# Designing a minibinder against a DUF503 protein

The starting design is an 80-residue minibinder that lays its fourth strand alongside a strand of the target, a DUF503 domain-containing protein from a Chloroflexota bacterium.

Target sequence: MYIGSCRLTFRLHGNDSLKGKRQVSRSLIERFRQRFNLAAAEVAAMDEHQRLVIGIACVSNEYSHAEEMLDKAVAFADNHNSEAELVDVERAVIAED

Starting binder: MLVEIGRAKRKLDDGSEIEVIAYGPPGEELSPDSIYAAKYVYRDANGKPLQSISPASRHKGRAYEALPPEAREALEELLQ

Structure prediction before any mutation:
Amino acid sequence: MYIGSCRLTFRLHGNDSLKGKRQVSRSLIERFRQRFNLAAAEVAAMDEHQRLVIGIACVSNEYSHAEEMLDKAVAFADNHNSEAELVDVERAVIAED
Amino acid sequence: MLVEIGRAKRKLDDGSEIEVIAYGPPGEELSPDSIYAAKYVYRDANGKPLQSISPASRHKGRAYEALPPEAREALEELLQ
């Protein structure tokens, strides 16, 4: 069994409120869940207006499939829009037998 | 666009292996500041991947700083 995970850090240019950040966060998380079939949540920087940290995760029976799911999600996150610039990524795939 | 700028392997004391691949802009030499992404993979003695981690950052040097000591040591042999 392989578990894929990714920590995505975004910068939110021009955002000045937690309400505005929550709107961006919910939109991204919904897309990760529905379009990419990933577990997703905001996992850090909860009180920062211009920094958003989203964690995503998946499970697969194949190492390469877990990597492919994460690759697609990162590509989407990197091309999303100018409101949320992807600045840091940390992906992992772990064998859990 | 990022391309492979360095690759190294190191055997660990327990017989497992770490392989690290560094990525940077085309034409740049391997250095801590030219690494914008990396991948390091731990494999057992039979070559089965046990764990992979792939840090990336738009900020100079941050992906290198995210590497564990054994991955940095493997890459430092190339910096000689």
């Amino acid at each position: 069994m392989y578990i894929g995970s990714c920590r995505l850090t975004f910068r939110l240019h021009g955002n000045d409120s937690l309400k505005g950040k929550r709107q961006v966060s919910r939109s991204l998380i919904e897309r990760f869940r529905q379009r990419f079939n990933l577990a997703a949540a905001e996992v850090a920087a909860m009180d920062e207006h211009q920094r958003l940290v989203i964690g995503i995760a998946c499970v697969s029976n194949e190492y390469s499939h877990a990597e492919e799911m994460l690759d697609k999600a990162v590509a989407f996150a990197d091309n999303h829009n100018s409101e949320a610039e992807l600045v840091d990524v940390e992906r992992a795939v772990i064998a859990e037998d | 666009m990022l391309v492979e700028i360095g690759r190294a392997k190191r055997k660990l004391d327990d017989g497992s292996e770490i392989e690290v691949i560094a990525y940077g802009p085309p034409g740049e030499e391997l250095s801590p500041d030219s690494i914008y992404a990396a991948k390091y993979v731990y494999r057992d003695a039979n070559g089965k991947p046990l764990q992979s981690i792939s840090p990336a950052s738009r900020h100079k040097g941050r992906a290198y700083e995210a590497l564990p000591p054994e991955a940095r040591e493997a890459l430092e042999e190339l910096l000689q």

Every structure and outcome here reflects a prediction model's reading of the interface, with no laboratory measurement behind it.

Binder L50, S52, S54, A56 and R58 form backbone hydrogen bonds with target A95, V93, R91, V89 and V87, respectively. Around this pairing, binder K39 forms a salt bridge with target E67, K48 with D97, R58 with D78 and E85, and R62 with D88. Binder P49 and S52 rest against target Y63.

Each variant is compared with the reference, the best design so far. All replacements are in the binder.

## 1. I53V and R58K

The modelled interface improves. On the pairing strand, V53 lies against target E90 as isoleucine did. In the following loop, K58 keeps the salt bridge to target E85 and the contacts with L86 and V87, but no longer reaches D78. These contacts do not explain the gain, and neither replacement can be credited alone. Both enter the reference.

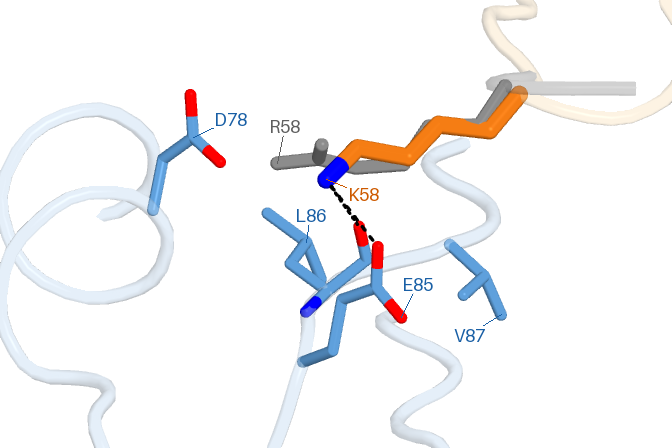
R58K near target D78, E85, L86 and V87, with the old side chain gray, the new one orange and target residues blue. These views use one predicted model apiece and draw its polar contacts as dashes; the text goes by what most predictions agree on, which may be fewer bonds.

## 2. A56I and S57N

This variant falls far behind in the prediction, and the model cannot place it reliably. In the reference, these strand positions supply a backbone bond to target V89 and a hydrogen bond to D88. Branched isoleucine or the larger asparagine may disturb that arrangement. The reference stands.

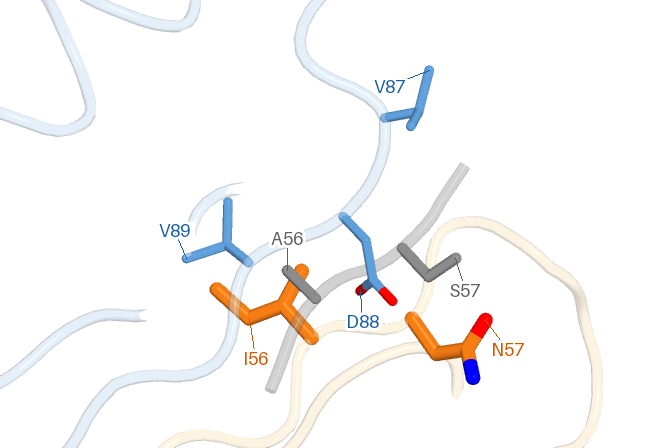
A56I and S57N beside target V87, D88 and V89.

## 3. K48I and S52D

The modelled interface deteriorates. Loop residue K48, which only grazes target Y2 and D97 in this reference, becomes an isoleucine with no stable contact. D52 keeps the serine's bonds to target Y63 and V93 but brings a negative charge near E67, a plausible source of repulsion. Binder P49 also loses contact with Y63. Neither replacement is kept.

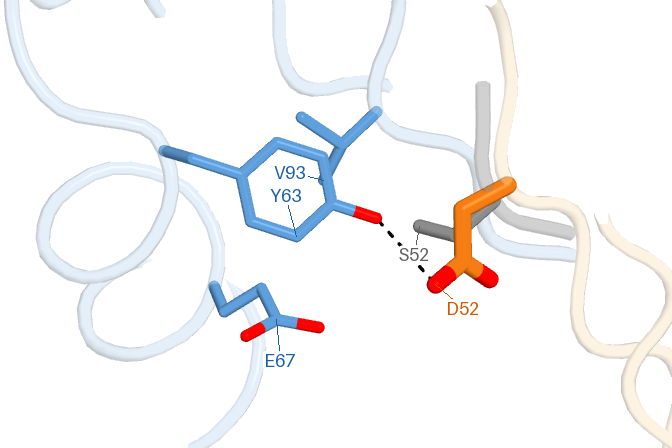
S52D among target Y63, E67 and V93.

## 4. V53M and P55A

The prediction puts this pair far behind, with no dependable binding arrangement. Before the change, V53 lies against target E90, and P55 lightly touches V89 and E90. Proline restricts the backbone and valine favors strands, so replacing both may loosen the pairing strand's shape. Both are discarded.

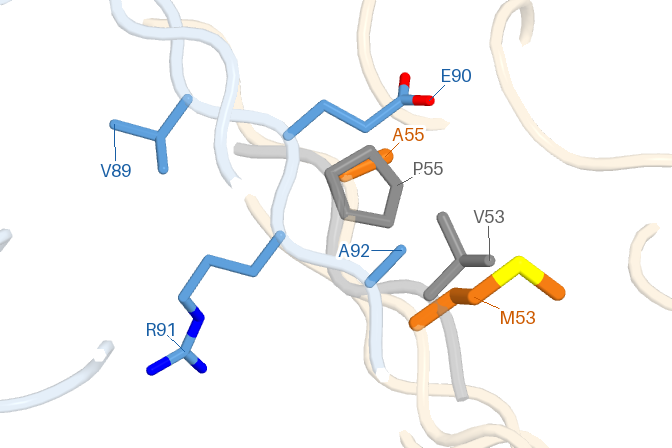
V53M and P55A laid onto the earlier design's pose, near target V89, E90, R91 and A92.

## 5. K39R and A66G

The variant comes out behind in the prediction. On the third strand, R39 preserves the salt bridge to target E67 but approaches the positive R91. G66 loses alanine's faint contact with target E90, and glycine tends to destabilize helices such as this one. Either effect could contribute, and the reference is unchanged.

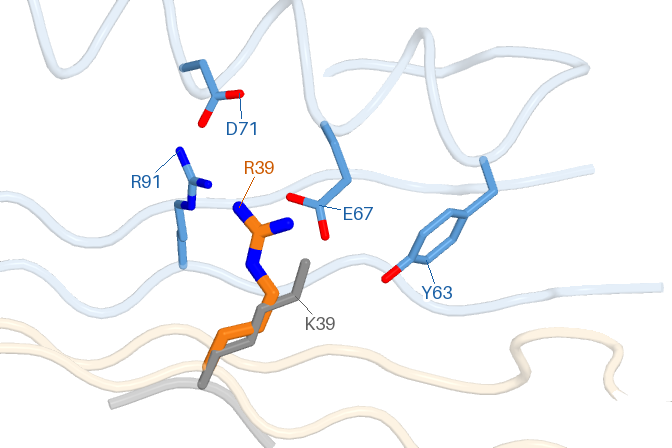
K39R with target Y63, E67, D71 and R91.

## 6. S54A and A56K

The modelled interface holds about level. Both strand positions keep their backbone bonds, to target R91 and V89, and A54 still lies against R91. The new lysine finds no salt bridge. Elsewhere, bonds to target Y2 and E67 appear while contacts with E90 and L86 fade. The pair is not adopted.

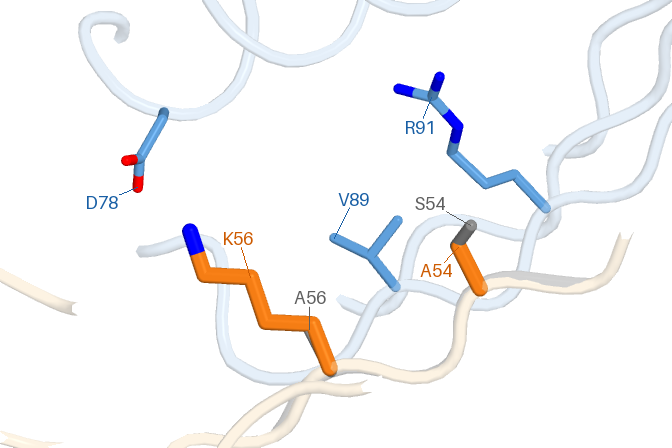
S54A and A56K near target D78, V89 and R91.

## 7. A56R

With this single replacement, the modelled interface improves. Alanine offered only a backbone bond to target V89. Arginine keeps it, lays its side chain against V89 and forms a salt bridge with D78 on a target helix. Its length and broad charged tip probably make a connection that lysine did not make in variant 6. R56 joins the reference.

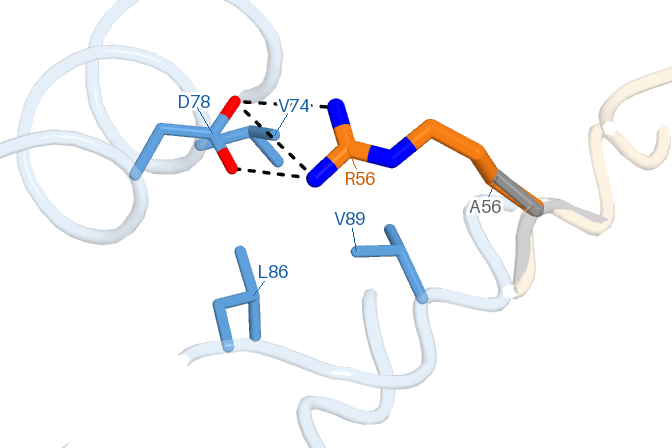
A56R with target V74, D78, L86 and V89.

## 8. K39I

Isoleucine comes out behind in the prediction. It removes the charge that lay close to target R91, which it now just brushes, but also gives up the salt bridge to E67. Binder S52 stops resting against target Y63. A branched, nonpolar side chain may suit these charged surroundings poorly, and K39 stays.

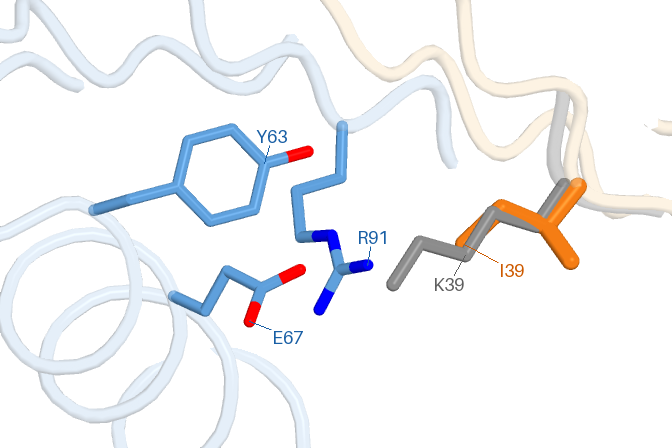
K39I beside target Y63, E67 and R91.

## 9. K39R

Tried alone, arginine also makes the modelled interface deteriorate. Like the reference's lysine, it pairs with target E67 and sits near R91, so charge does not explain the difference. As in variant 8, binder S52 loses its close fit against target Y63, which may reflect a local shift. Lysine is retained.

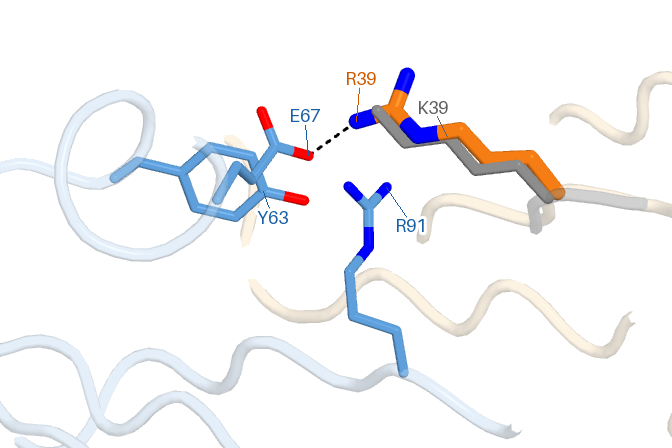
K39R beside target Y63, E67 and R91.

## 10. L50V and R56K

The prediction places this variant behind. V50 maintains the backbone bond to target A95. K56 keeps its own to V89 but loses the side-chain contact there and the salt bridge to D78. That loss is a likely cause, though valine may contribute. Neither is carried forward.

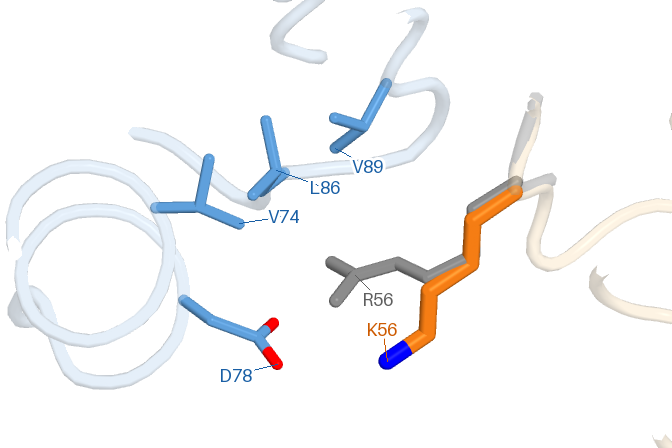
R56K with target V74, D78, L86 and V89.

## 11. V41A and R62L

The modelled interface deteriorates. Shortening strand residue V41 removes a light touch on target Y63, and binder S52 also fits less closely against that ring. In the helix, neutral L62 cannot replace arginine's salt bridge to target D88. The lost charge pair may matter, but it is not isolated. The reference stays.

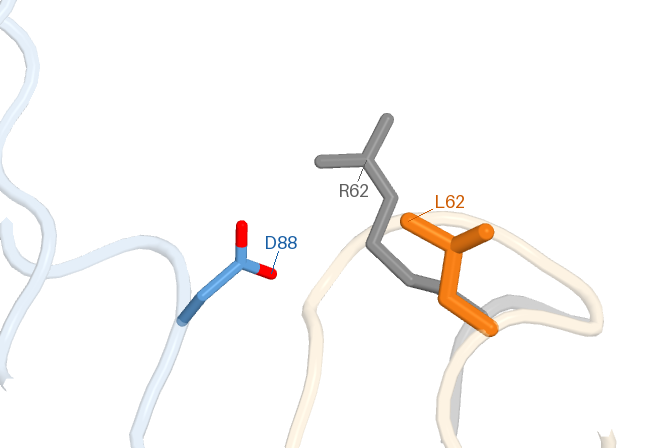
R62L opposite target D88.

## 12. Y42F and Q51K

This variant comes out far ahead in the prediction. Position 42, on the third strand, has no stable target contact with either ring, and K51 only skims target V93 and I94, as glutamine did.

Elsewhere, binder S52 gains a hydrogen bond to target E67. K39 loses both its salt bridge to E67 and its proximity to R91, and V53 loses contact with E90. The effect may be indirect, since the replaced residues' own contacts do not explain it. Both replacements enter the reference.

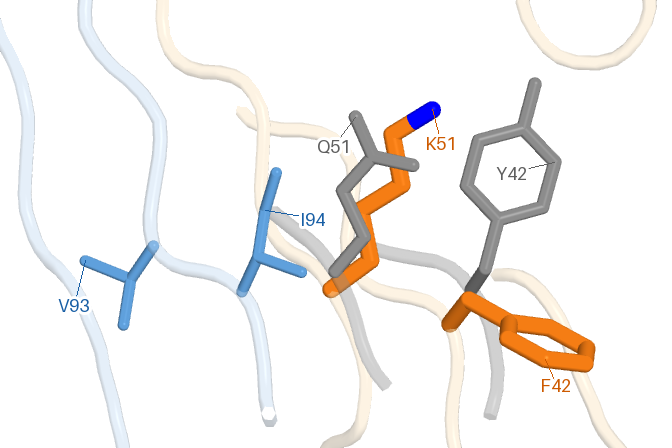
Q51K and Y42F, shown with target V93 and I94.

## 13. H59T

The modelled interface is essentially unchanged. The loop histidine has only marginal contact with target V87 and D88, and threonine makes no lasting contact. This suggests that position 59 contributes little. The reference keeps H59.

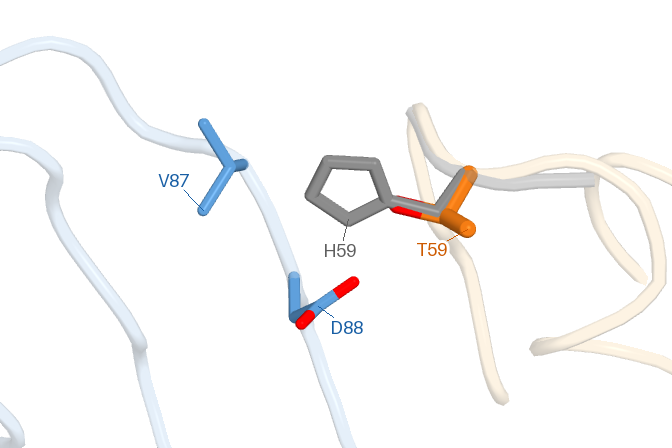
H59T near target V87 and D88.

## 14. K39L and R56E

The modelled interface deteriorates sharply. L39 loses the lysine's faint contacts with target Y63 and E67. E56 retains the backbone bond to V89, but the side-chain contact there and the D78 salt bridge disappear. Binder S52 also loses its bond to E67. Glutamate is probably a poor match for the acidic D78, though the two replacements cannot be separated. Both are dropped.

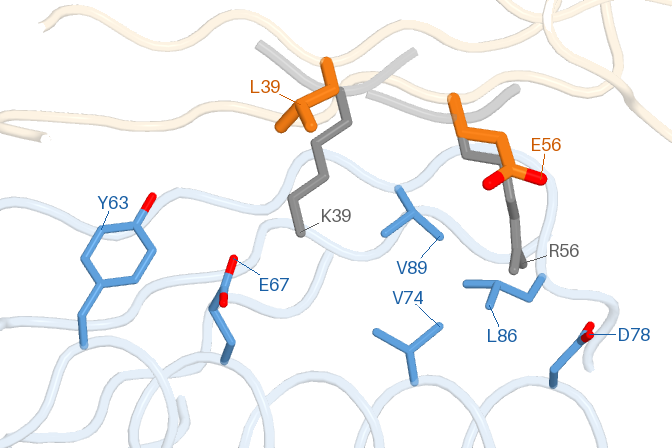
R56E and K39L with target Y63, E67, V74, D78, L86 and V89.

## 15. P49Q and L50E

The variant lands far behind in the prediction, and its position on the target is uncertain. In the reference, P49 rests on target Y63 and bonds to Y2 through its backbone, while L50 pairs with A95. Flexible, polar side chains may unsettle this entry into the strand. The reference is kept.

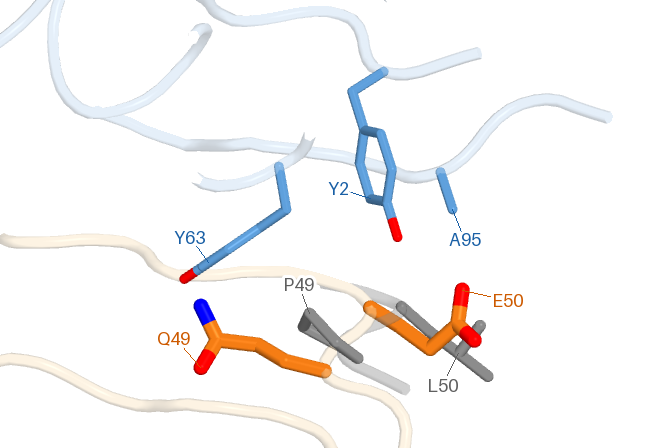
P49Q and L50E laid onto the earlier design's pose, near target Y2, Y63 and A95.

## 16. R62K

Lysine comes out about even in the prediction. It preserves the salt bridge from the binder's helix to target D88 and also lies against that residue. Either positive side chain appears to serve here. R62 remains in the reference.

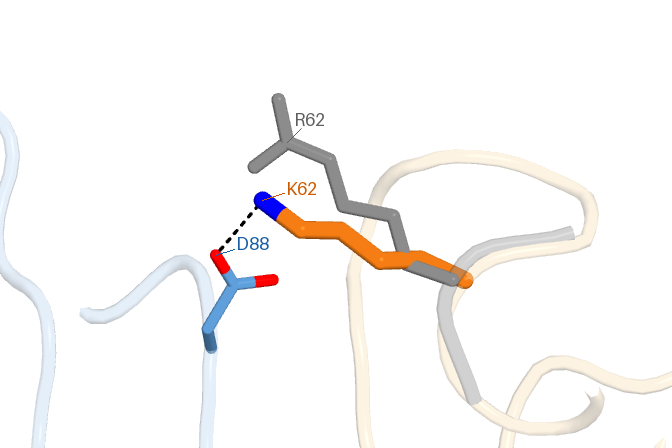
R62K opposite target D88.

## 17. L50Y and K58H

The modelled interface deteriorates markedly. Y50 still pairs with target A95. H58 keeps the contacts with V87 and adds a bond to the L86 backbone but, being mostly neutral, meets E85 with a hydrogen bond in place of a salt bridge. Binder K48 also loses its salt bridge to target D97. Weaker charge pairing at both ends of the strand may be responsible. Neither replacement is kept.

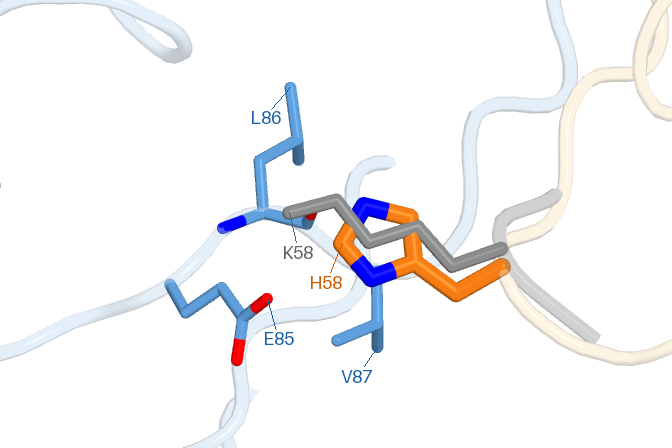
K58H with target E85, L86 and V87.

## 18. K48Y

This replacement alone falls far behind in the prediction. The loop lysine forms a salt bridge with target D97, whereas tyrosine finds no stable partner. Bonds from binder P49 to target Y2 and from S52 to E67 vanish too, although K39 regains its E67 salt bridge. Lysine probably helps hold this end of the interface in place, and it stays.

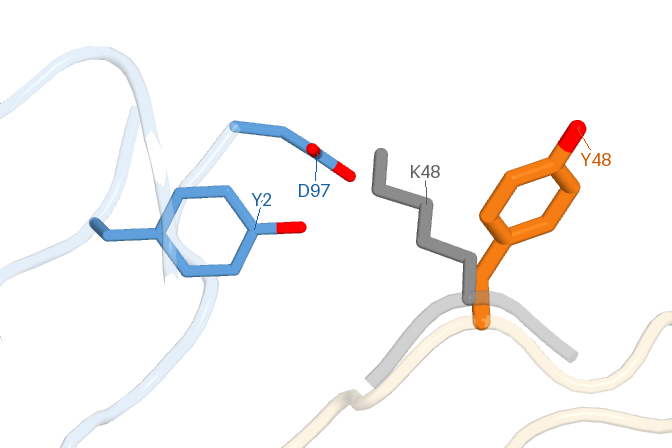
K48Y near target Y2 and D97.

## 19. L50N and R56K

The modelled interface deteriorates steeply. Both backbone bonds, to target A95 and V89, survive, but K56 again lacks the D78 salt bridge and the side-chain contact with V89. The bonds from binder P49 to target Y2 and from S52 to E67 are also lost. Asparagine, a weak strand former, may add to the cost. The reference is unchanged.

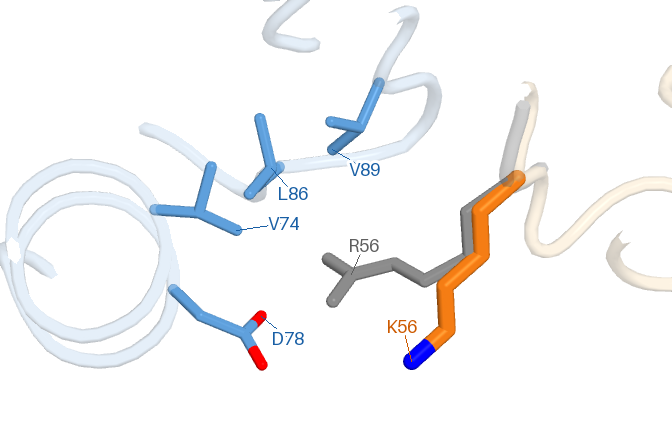
R56K with target V74, D78, L86 and V89.

## What this target wants from a binder

The best design is variant 12, which carries Y42F, Q51K, I53V, A56R and R58K. It comes out far ahead of the start in the prediction, with a confidently modelled interface.

Final binder: MLVEIGRAKRKLDDGSEIEVIAYGPPGEELSPDSIYAAKYVFRDANGKPLKSVSPRSKHKGRAYEALPPEAREALEELLQ

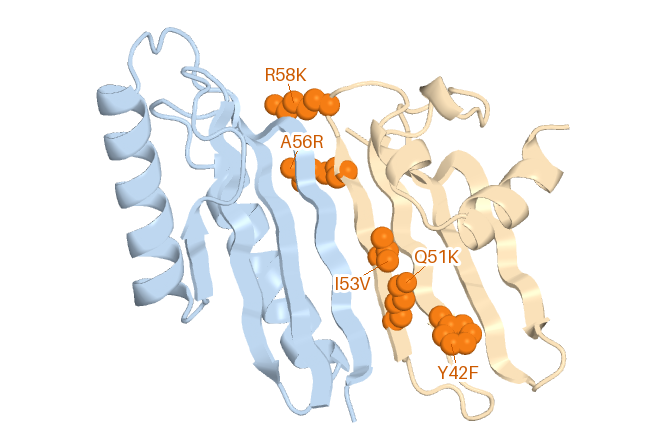
The final complex, with the target pale blue, the binder pale orange and side chains that differ from the start as orange spheres.

The predictions favor a binder strand whose positions 50, 52, 54, 56 and 58 pair with the target backbone from A95 to V87. Positive side chains should meet the surrounding acids: lysine at 48 for target D97, arginine at 56 for D78, lysine at 58 for E85, and arginine or lysine at 62 for D88. Single replacements support the choices at 48 and 56 most directly.

Small polar residues fit between these anchors, with S52 bonding to target Y63 and E67, and S57 to D88. P49 rests against Y63. F42 and K51 are favored as a pair, as are V53 and K58, although their individual contributions are unknown.

The predictions argue against acidic residues at 52 or 56, shortening R56 to lysine, and removing the charge at 48, 58 or 62. Disturbing P49, L50 or the V53/P55 pair also looks risky, though much of this evidence comes from double replacements. Lysine remains preferred at 39, even without a salt bridge in the final model.